Scientist: How does a nanobody grip a site that mixes acidic side chains, aromatic rings and exposed backbone? That is the problem posed by this ribosomal-protein-alanine N-acetyltransferase from unclassified Blastocatellia.

The target sequence is: MPTLLRTSIEPLTPADINLCWALDQRCFADGEAYDHETFRYLLNNSQTLAYKLITPDGNMGGFVIGMIEPDGTGHVITLGVAPECRRRGYGKWLMRTIENGFAEHGVTVVRLEVRVDNRIAQNLYKKLNYSQVERLRAYYANGDDGFLMVKAINNLGAKRGR

The starting nanobody is: QVQLVESGGGLVQAGGTLKLSCAASGSISSFKRMAWYRQAPGKQRELVASIFSTGYTYYADSVKGRFTISKDNAENTLYLRMNSLKPEDTAVYYCKADSSLTKGGKEYWGQGTQVTVSS

Computed backbone of the complex, before any changes:
Amino acid sequence: MPTLLRTSIEPLTPADINLCWALDQRCFADGEAYDHETFRYLLNNSQTLAYKLITPDGNMGGFVIGMIEPDGTGHVITLGVAPECRRRGYGKWLMRTIENGFAEHGVTVVRLEVRVDNRIAQNLYKKLNYSQVERLRAYYANGDDGFLMVKAINNLGAKRGR
Amino acid sequence: QVQLVESGGGLVQAGGTLKLSCAASGSISSFKRMAWYRQAPGKQRELVASIFSTGYTYYADSVKGRFTISKDNAENTLYLRMNSLKPEDTAVYYCKADSSLTKGGKEYWGQGTQVTVSS
């Protein structure tokens, strides 16, 4: 009998590039998925924080990638959850994980962009206490607007025993 | 809005050298990634080489060792030096720039420059 695995979150590393790329193709349409070279760059960059979610089956069910930007903010640049893994709180768990990772690196403000028509992602971020602070006109390649959303995370560092 | 204009294409014999340029209408130092793509007749557009703001570079296997991507921030220009050209390198070459690495983010494309390698 195979041992049932628990859902877990682990660092996303360069060894995961092929799996991450394949999942990314399923998560993002219309040429928005990263190529292998972009993943290789991100996962080898010292300013990148990246995590993967492993389902009980041992499969990658999602990932989150962010960077510590030169201004010191934490920038979540992608969050992907496999279609069959959605609506299980995995996106929330991945986001909390990268926020904690940012806090451990001294980041106090996290930001992200989201399409104005992506209500599901917007609602997730609002539940995570992100605030919409600006409408980004024609931010996306197809001309769609985005929202800049930000969250102060300095309470996470204080609560986590520092 | 940033405009990208490629130049330096042309007809060249196999084994020859060309240097492509991509002039930007604004500063390229703020782009997270710039790249060269190519599209041969009847084929899909393919990545040839990339350069990231940190200096990290990538080359497709078909051009590795023969092509060199570089940029000059002072001149706001991206380059592709192509050595040992083969008929298989015949394509329209496109310059691309990404201001951000966020998914679906704004990207800029040039109009392309033709490279034709005769045997």

Colleague: Charges need partners, and rings need something to lie against. All structures and outcomes here come from structure prediction, with no binding measured. Numbering runs sequentially along each chain, not by an antibody scheme.

Scientist: In the binder's CDR3, Lys106 hydrogen-bonds to the backbone of target Ala138. What does Lys106Pro do?

Colleague: It outperforms the start in silico and becomes the current lead. Proline rests against target Tyr139, while binder Lys103 gains contacts with target Glu32 and Ile77. A stiffer loop may help seat that lysine.

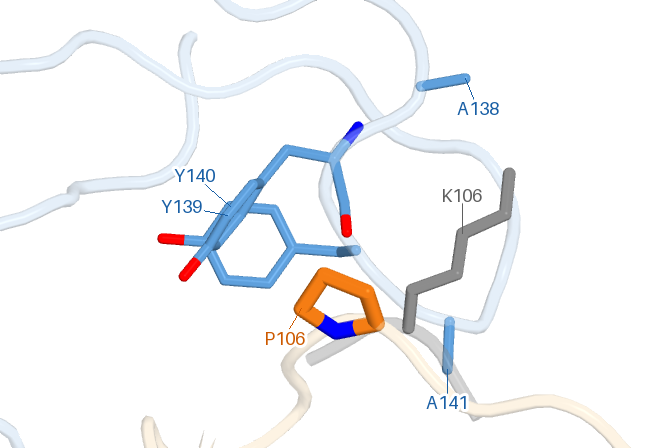
Lys106Pro beside target Ala138 to Ala141, with the old side chain gray, the new one orange and target residues blue. These views use one predicted model apiece and draw its polar contacts as dashes; only those that persist from model to model count as bonds in the text.

Scientist: What about Lys32Glu/Arg33Ser/Phe52Trp? In CDR1, Lys32 pairs with target Glu69, and Arg33 with Asp35 and Glu37; Phe52 in CDR2 lies against Tyr41.

Colleague: This design ranks lower. Tryptophan hydrogen-bonds to Glu37 and touches Thr38 and Tyr41, but the CDR1 salt bridges vanish. Their loss may outweigh that gain, though the replacements cannot be separated.

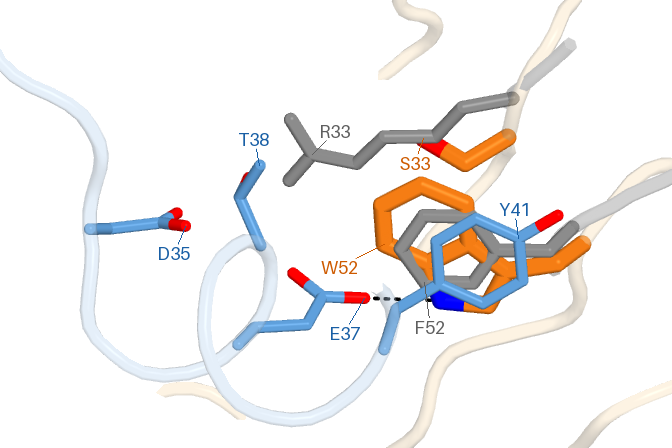
Phe52Trp and Arg33Ser with target Asp35, Glu37, Thr38 and Tyr41.

Scientist: Phe31 in CDR1 has no lasting contact with the target. And Phe31Leu?

Colleague: Predicted binding is essentially unchanged, so the current lead stays. Leucine makes no steady contact either, which probably explains the tolerance, although binder Arg33 and framework Leu47 let go of target Glu37.

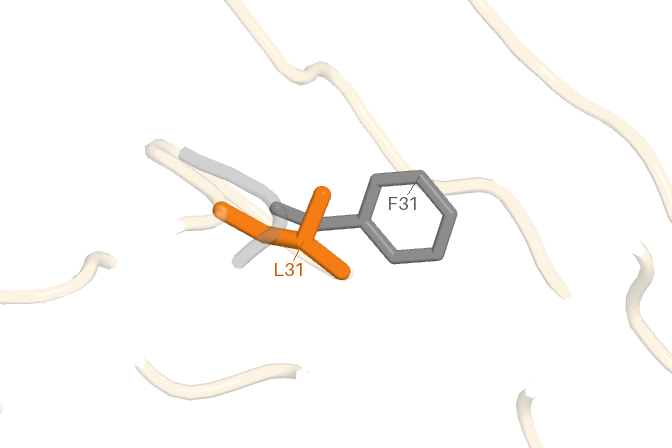
Phe31Leu, with no target residue near enough to draw.

Scientist: How does Phe52Leu/Thr54Pro/Ser100Gly fare? Phe52 and Thr54 sit against target Tyr41, and Ser100 in CDR3 grazes His75 and Tyr139.

Colleague: It underperforms badly in silico. Leucine still meets Tyr41, proline does not, and glycine only brushes Tyr34 and Thr38. Proline and glycine both alter backbone freedom, so the loops may be reshaped.

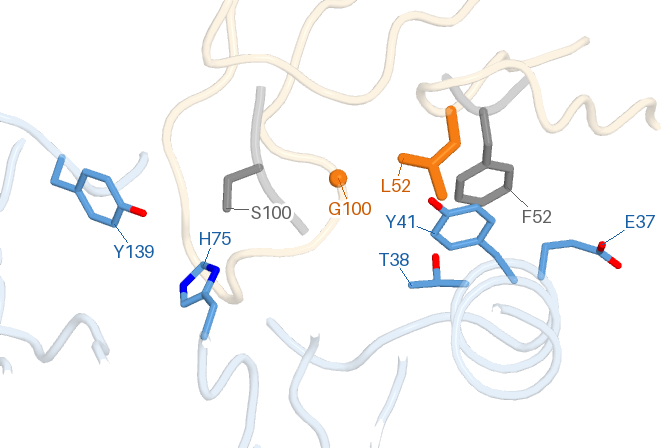
Phe52Leu and Ser100Gly with target Glu37, Thr38, Tyr41, His75 and Tyr139.

Scientist: Take Tyr58Phe/Leu101Phe/Gly105Ser. Tyr58 in CDR2 leans on target Glu37, Leu101 touches Tyr41 and makes a backbone hydrogen bond to Tyr34, and Gly105 skims Tyr139 to Ala141.

Colleague: Predicted binding is reduced. Phe58 keeps its contact, Phe101 adds Thr38 and Leu42, and Ser105 meets Tyr139. However, binder Thr102 loses its hydrogen bond to Tyr139, so added bulk may displace CDR3.

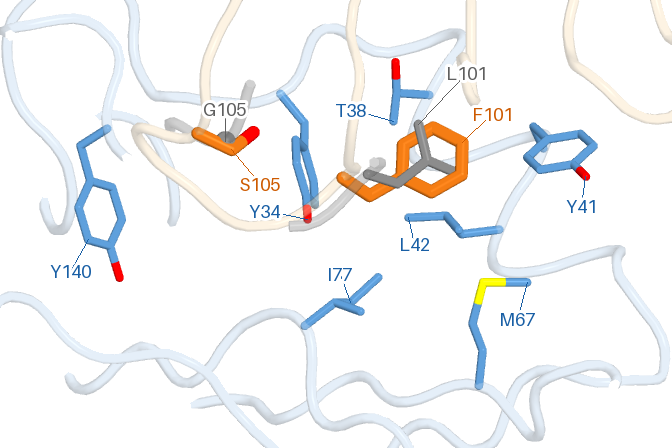
Leu101Phe and Gly105Ser with target Tyr34, Tyr41, Leu42 and Tyr140, among others.

Scientist: What of Tyr56His/Glu107Gln? Tyr56 in CDR2 contacts target Tyr41, and Glu107 in CDR3 contacts Ala141.

Colleague: It ranks about level and is not carried forward. Histidine leaves Tyr41, while glutamine stays on Ala141. Neither that ring contact nor the charge at 107 seems essential.

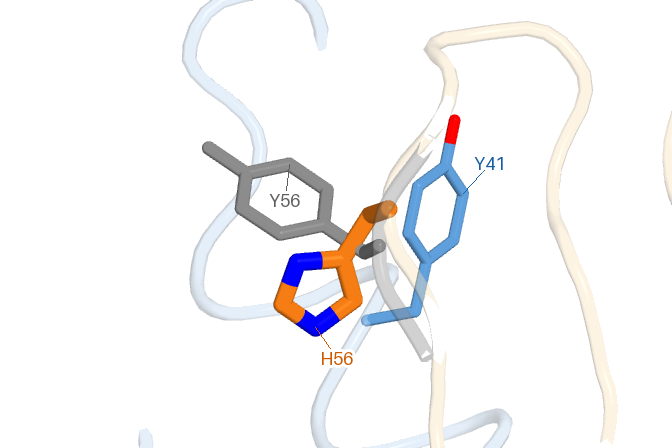
Tyr56His near target Tyr41.

Scientist: And Leu101Pro/Thr102Phe? Leu101 engages target Tyr34 and Tyr41, while Thr102 hydrogen-bonds to His75, Glu113 and Tyr139.

Colleague: It ranks far lower, with no reliable placement of the binder. Proline lacks a backbone NH and phenylalanine lacks a hydroxyl, so either could disrupt the loop's hydrogen bonds.

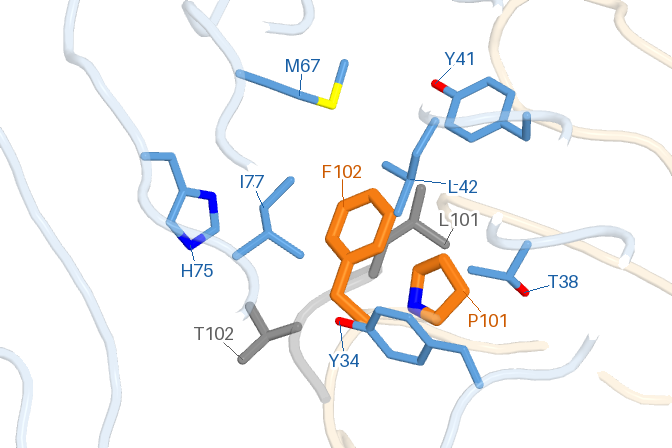
Leu101Pro and Thr102Phe with target Tyr34, Tyr41, His75 and their neighbours.

Scientist: Pro106 rests on target Tyr139. What happens with Pro106Met?

Colleague: That is expected to reduce affinity. Methionine only skims Tyr139 to Ala141, and binder Lys103 loses its backbone bond to target Ile77. A flexible chain seems to settle poorly here.

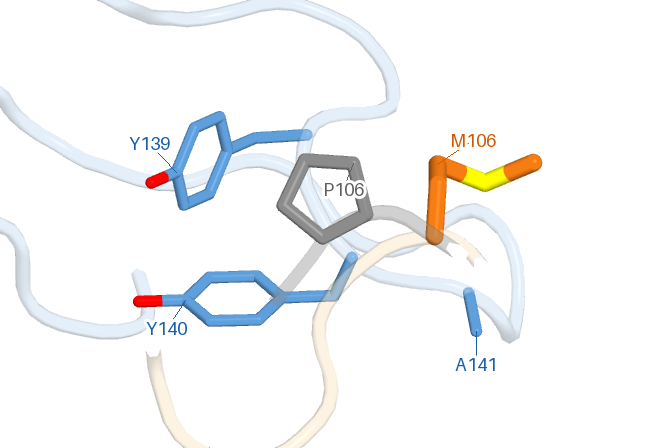
Pro106Met beside target Tyr139, Tyr140 and Ala141.

Scientist: Consider Phe52Leu/Tyr58His, where the old rings touch target Tyr41 and Glu37, respectively.

Colleague: Predicted binding is sharply reduced. Leucine keeps Tyr41 and histidine hydrogen-bonds to Glu37, but binder Arg33 and Leu47 lose Glu37, and Tyr56 loses Tyr41. Smaller side chains may loosen this face, though similar losses were tolerated earlier, so contacts explain little of the drop.

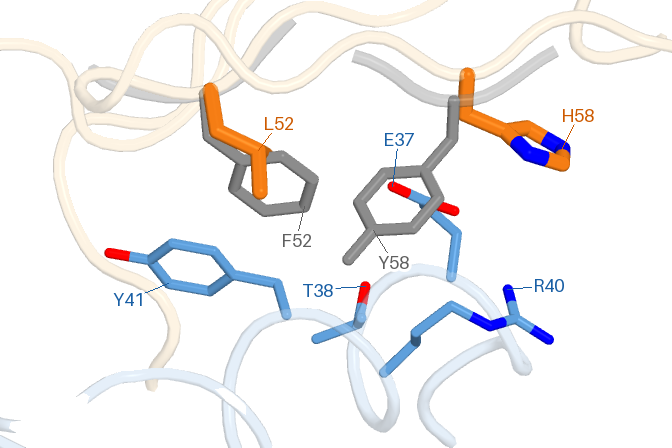
Phe52Leu and Tyr58His with target Glu37, Thr38, Arg40 and Tyr41.

Scientist: What about Phe52Leu/Gly105Tyr/Pro106Tyr? Phe52 lies on target Tyr41, Gly105 is close to Tyr139 through Ala141, and Pro106 touches Tyr139.

Colleague: The design underperforms by a wide margin in silico, and its pose is too uncertain to read. A ring replacing glycine could crowd the loop, but no single replacement can be blamed.

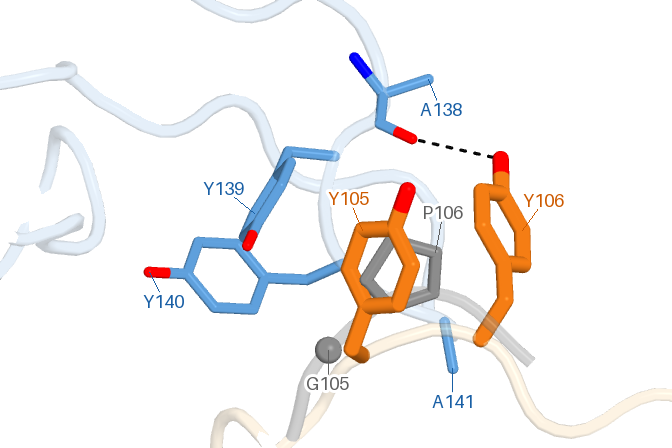
Gly105Tyr and Pro106Tyr beside target Ala138 to Ala141.

Scientist: Leu101 has its backbone bonded to target Tyr34 and its side chain on Tyr41. How about Leu101Ile alone?

Colleague: It ranks lower, although isoleucine keeps both and adds Leu42 and Ile77. Binder Lys103 loses its backbone bond to Ile77 and trades packing on Thr78 for a hydrogen bond. Branching near the backbone may shift the loop.

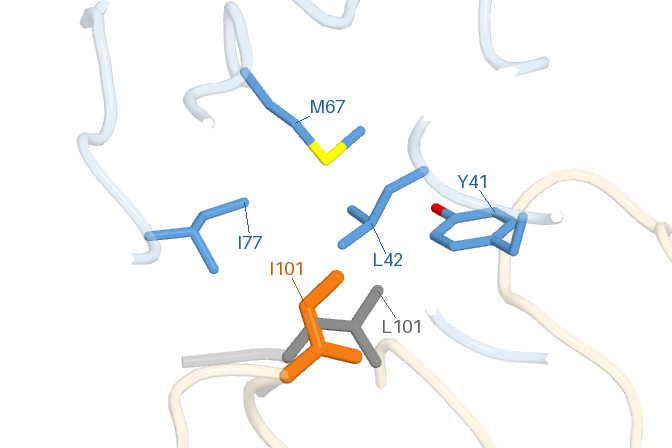
Leu101Ile with target Tyr41, Leu42, Met67 and Ile77.

Scientist: And Phe52Val, at the ring that meets target Tyr41?

Colleague: Expect reduced affinity from that one. Valine still touches Tyr41, but binder Thr54 and Tyr56 no longer do. A short side chain probably supports this patch less well.

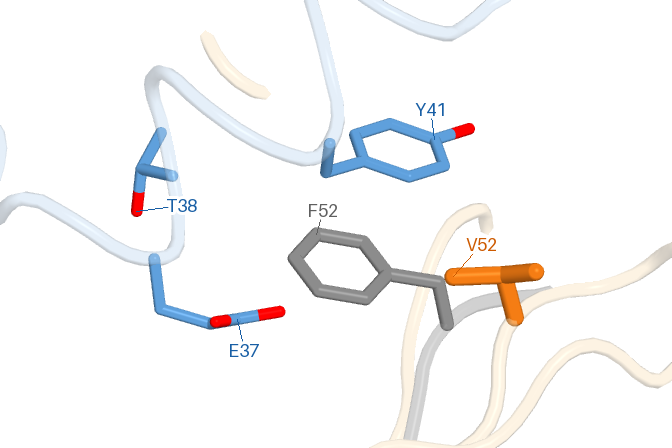
Phe52Val with target Glu37, Thr38 and Tyr41.

Scientist: What does Arg33Asn/Thr54Ser/Lys103Arg do? Arg33 pairs with target Asp35 and Glu37, and Thr54 touches Tyr41. Lys103 pairs with Asp24, lies among Phe28, Glu32, Ala33, Tyr34 and Thr78, and bonds to the Ile77 backbone.

Colleague: It underperforms the current lead in silico. Arg103 preserves the Asp24 salt bridge but not the Ile77 bond, and Ser54 stays on Tyr41. Asn33 holds nothing steadily, so lost charge pairing is again a plausible cause.

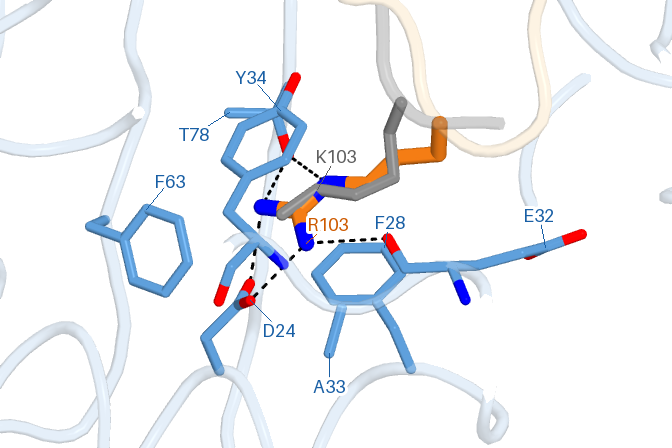
Lys103Arg with target Asp24, Phe28, Glu32, Tyr34, Thr78 and their neighbours.

Scientist: How about Phe52Arg/Tyr56Met/Ser99Pro? Both rings contact target Tyr41, while Ser99 in CDR3 has no stable partner.

Colleague: Predicted binding is improved, and this becomes the current lead. Arg52 forms a salt bridge with Glu37, hydrogen-bonds to Thr38 and still lies on Tyr41, as does Met56. Pro99 makes no steady contact but might stiffen CDR3. Arginine's long chain and charged tip appear to suit this aromatic, acidic helix, though the credit belongs to the set.

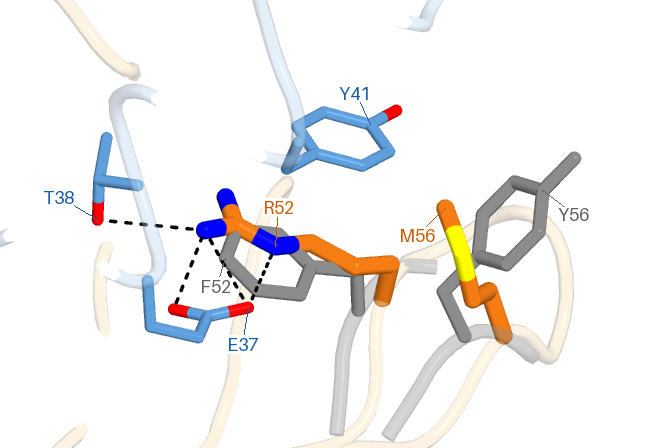
Phe52Arg and Tyr56Met with target Glu37, Thr38 and Tyr41.

Scientist: Now Thr54 only grazes target Tyr41, and Thr102 hydrogen-bonds to His75, Glu113 and Tyr139. What of Thr54Trp/Thr102Tyr?

Colleague: It ranks far lower, and no dependable pose emerges. Both designs with a ring at 102 fare this way, suggesting limited room, but each carries another replacement.

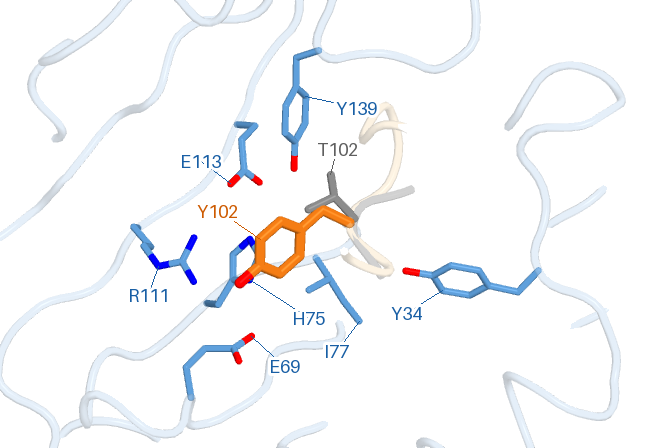
Thr102Tyr laid onto the earlier design's pose, with target His75, Glu113, Tyr139 and their neighbours.

Scientist: And Arg33Gly/Leu101Gly? Arg33 pairs with target Asp35 and Glu37, and Leu101 engages Tyr34 and Tyr41.

Colleague: This is expected to reduce affinity greatly, and the binder's position becomes uncertain. Glycine offers neither charge nor a hydrophobic side chain, so both loops probably lose a foothold.

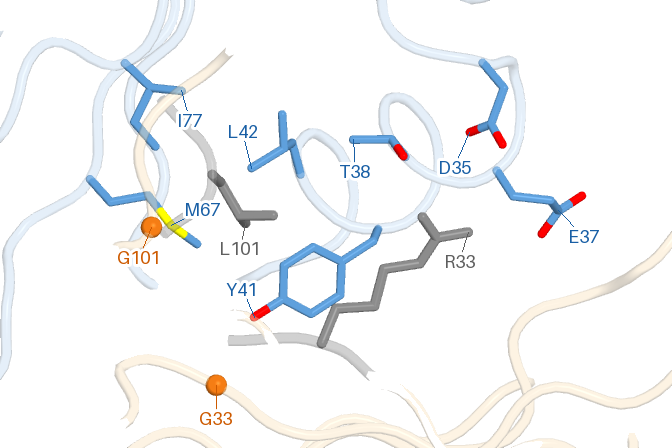
Arg33Gly and Leu101Gly with target Asp35, Glu37, Tyr41, Leu42 and their neighbours.

Scientist: What about Lys32Glu/Pro106Tyr? Lys32 forms a salt bridge with target Glu69, and Pro106 sits on Tyr139.

Colleague: The pair is expected to enhance affinity and becomes the current lead. Tyr106 hydrogen-bonds to the backbone of Ala138 and Tyr140 and lies against both, plus Ala141. Binder Glu32 merely brushes Tyr41, Leu101 leaves it, and Thr102 loses His75 and Glu113. The tyrosine's fit may outweigh those losses, though it is never tested alone. Both replacements appear in earlier, lower-ranked designs, so context matters.

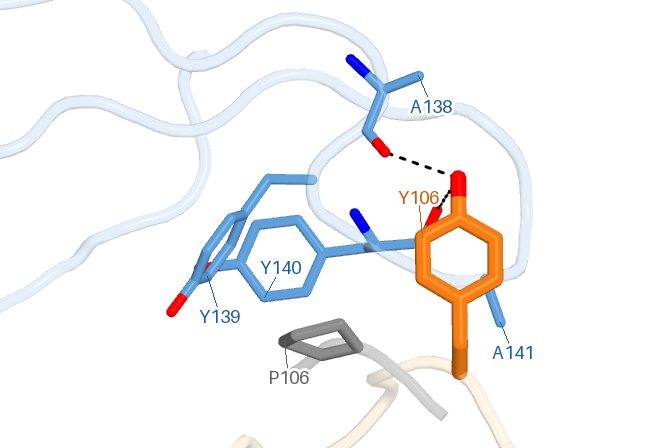
Pro106Tyr beside target Ala138 to Ala141.

Scientist: How does Tyr58Phe/Lys103Tyr/Gly104Asp fare? Tyr58 touches target Glu37, Lys103 pairs with Asp24 amid Phe28, Glu32, Tyr34 and Thr78, and Gly104 bonds backbone to backbone with Ala141.

Colleague: Predicted binding is drastically reduced, with no trustworthy pose. Removing the positive charge at Asp24 and adding a carboxylate next door is a plausible cause, and the loop may also need glycine's small size.

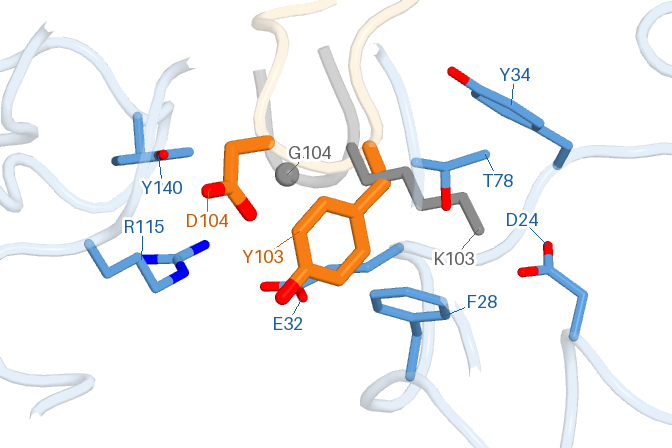
Lys103Tyr and Gly104Asp laid onto the earlier design's pose, with target Asp24, Phe28, Tyr34, Arg115 and their neighbours.

Scientist: Which design comes out best overall?

Colleague: The one carrying Lys32Glu/Phe52Arg/Tyr56Met/Ser99Pro/Lys106Tyr relative to the start. It ranks far higher than the original nanobody, with a confidently predicted interface.

Its sequence is: QVQLVESGGGLVQAGGTLKLSCAASGSISSFERMAWYRQAPGKQRELVASIRSTGMTYYADSVKGRFTISKDNAENTLYLRMNSLKPEDTAVYYCKADPSLTKGGYEYWGQGTQVTVSS

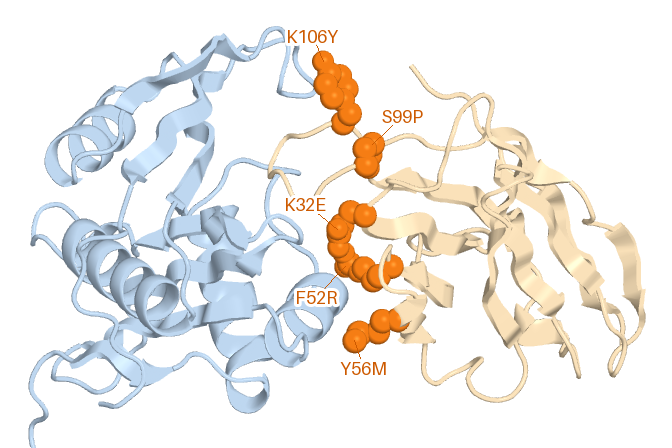
The final complex, with the target pale blue, the binder pale orange and side chains that differ from the start as orange spheres.

Scientist: So what does this target want from a binder?

Colleague: The predictions favor positive charges facing its acids: binder Arg33 at Asp35 and Glu37, Arg52 at Glu37, and Lys103 at Asp24. Binder Leu47, Ser50 and Tyr58 also surround Glu37, while the long chains of Arg52 and Met56 cover Tyr41.

In CDR3, they favor leucine at 101 against target Leu42, a small hydroxyl side chain at 102 for Tyr139, glycine at 104 against the Ala141 backbone, and tyrosine at 106 along Ala138 to Ala141.

They disfavor valine at 52, isoleucine at 101 and methionine at 106, each tested alone. With less certainty, since these come in combinations, they argue against leucine at 52, rings at 102 and removing the charge at 33 or 103.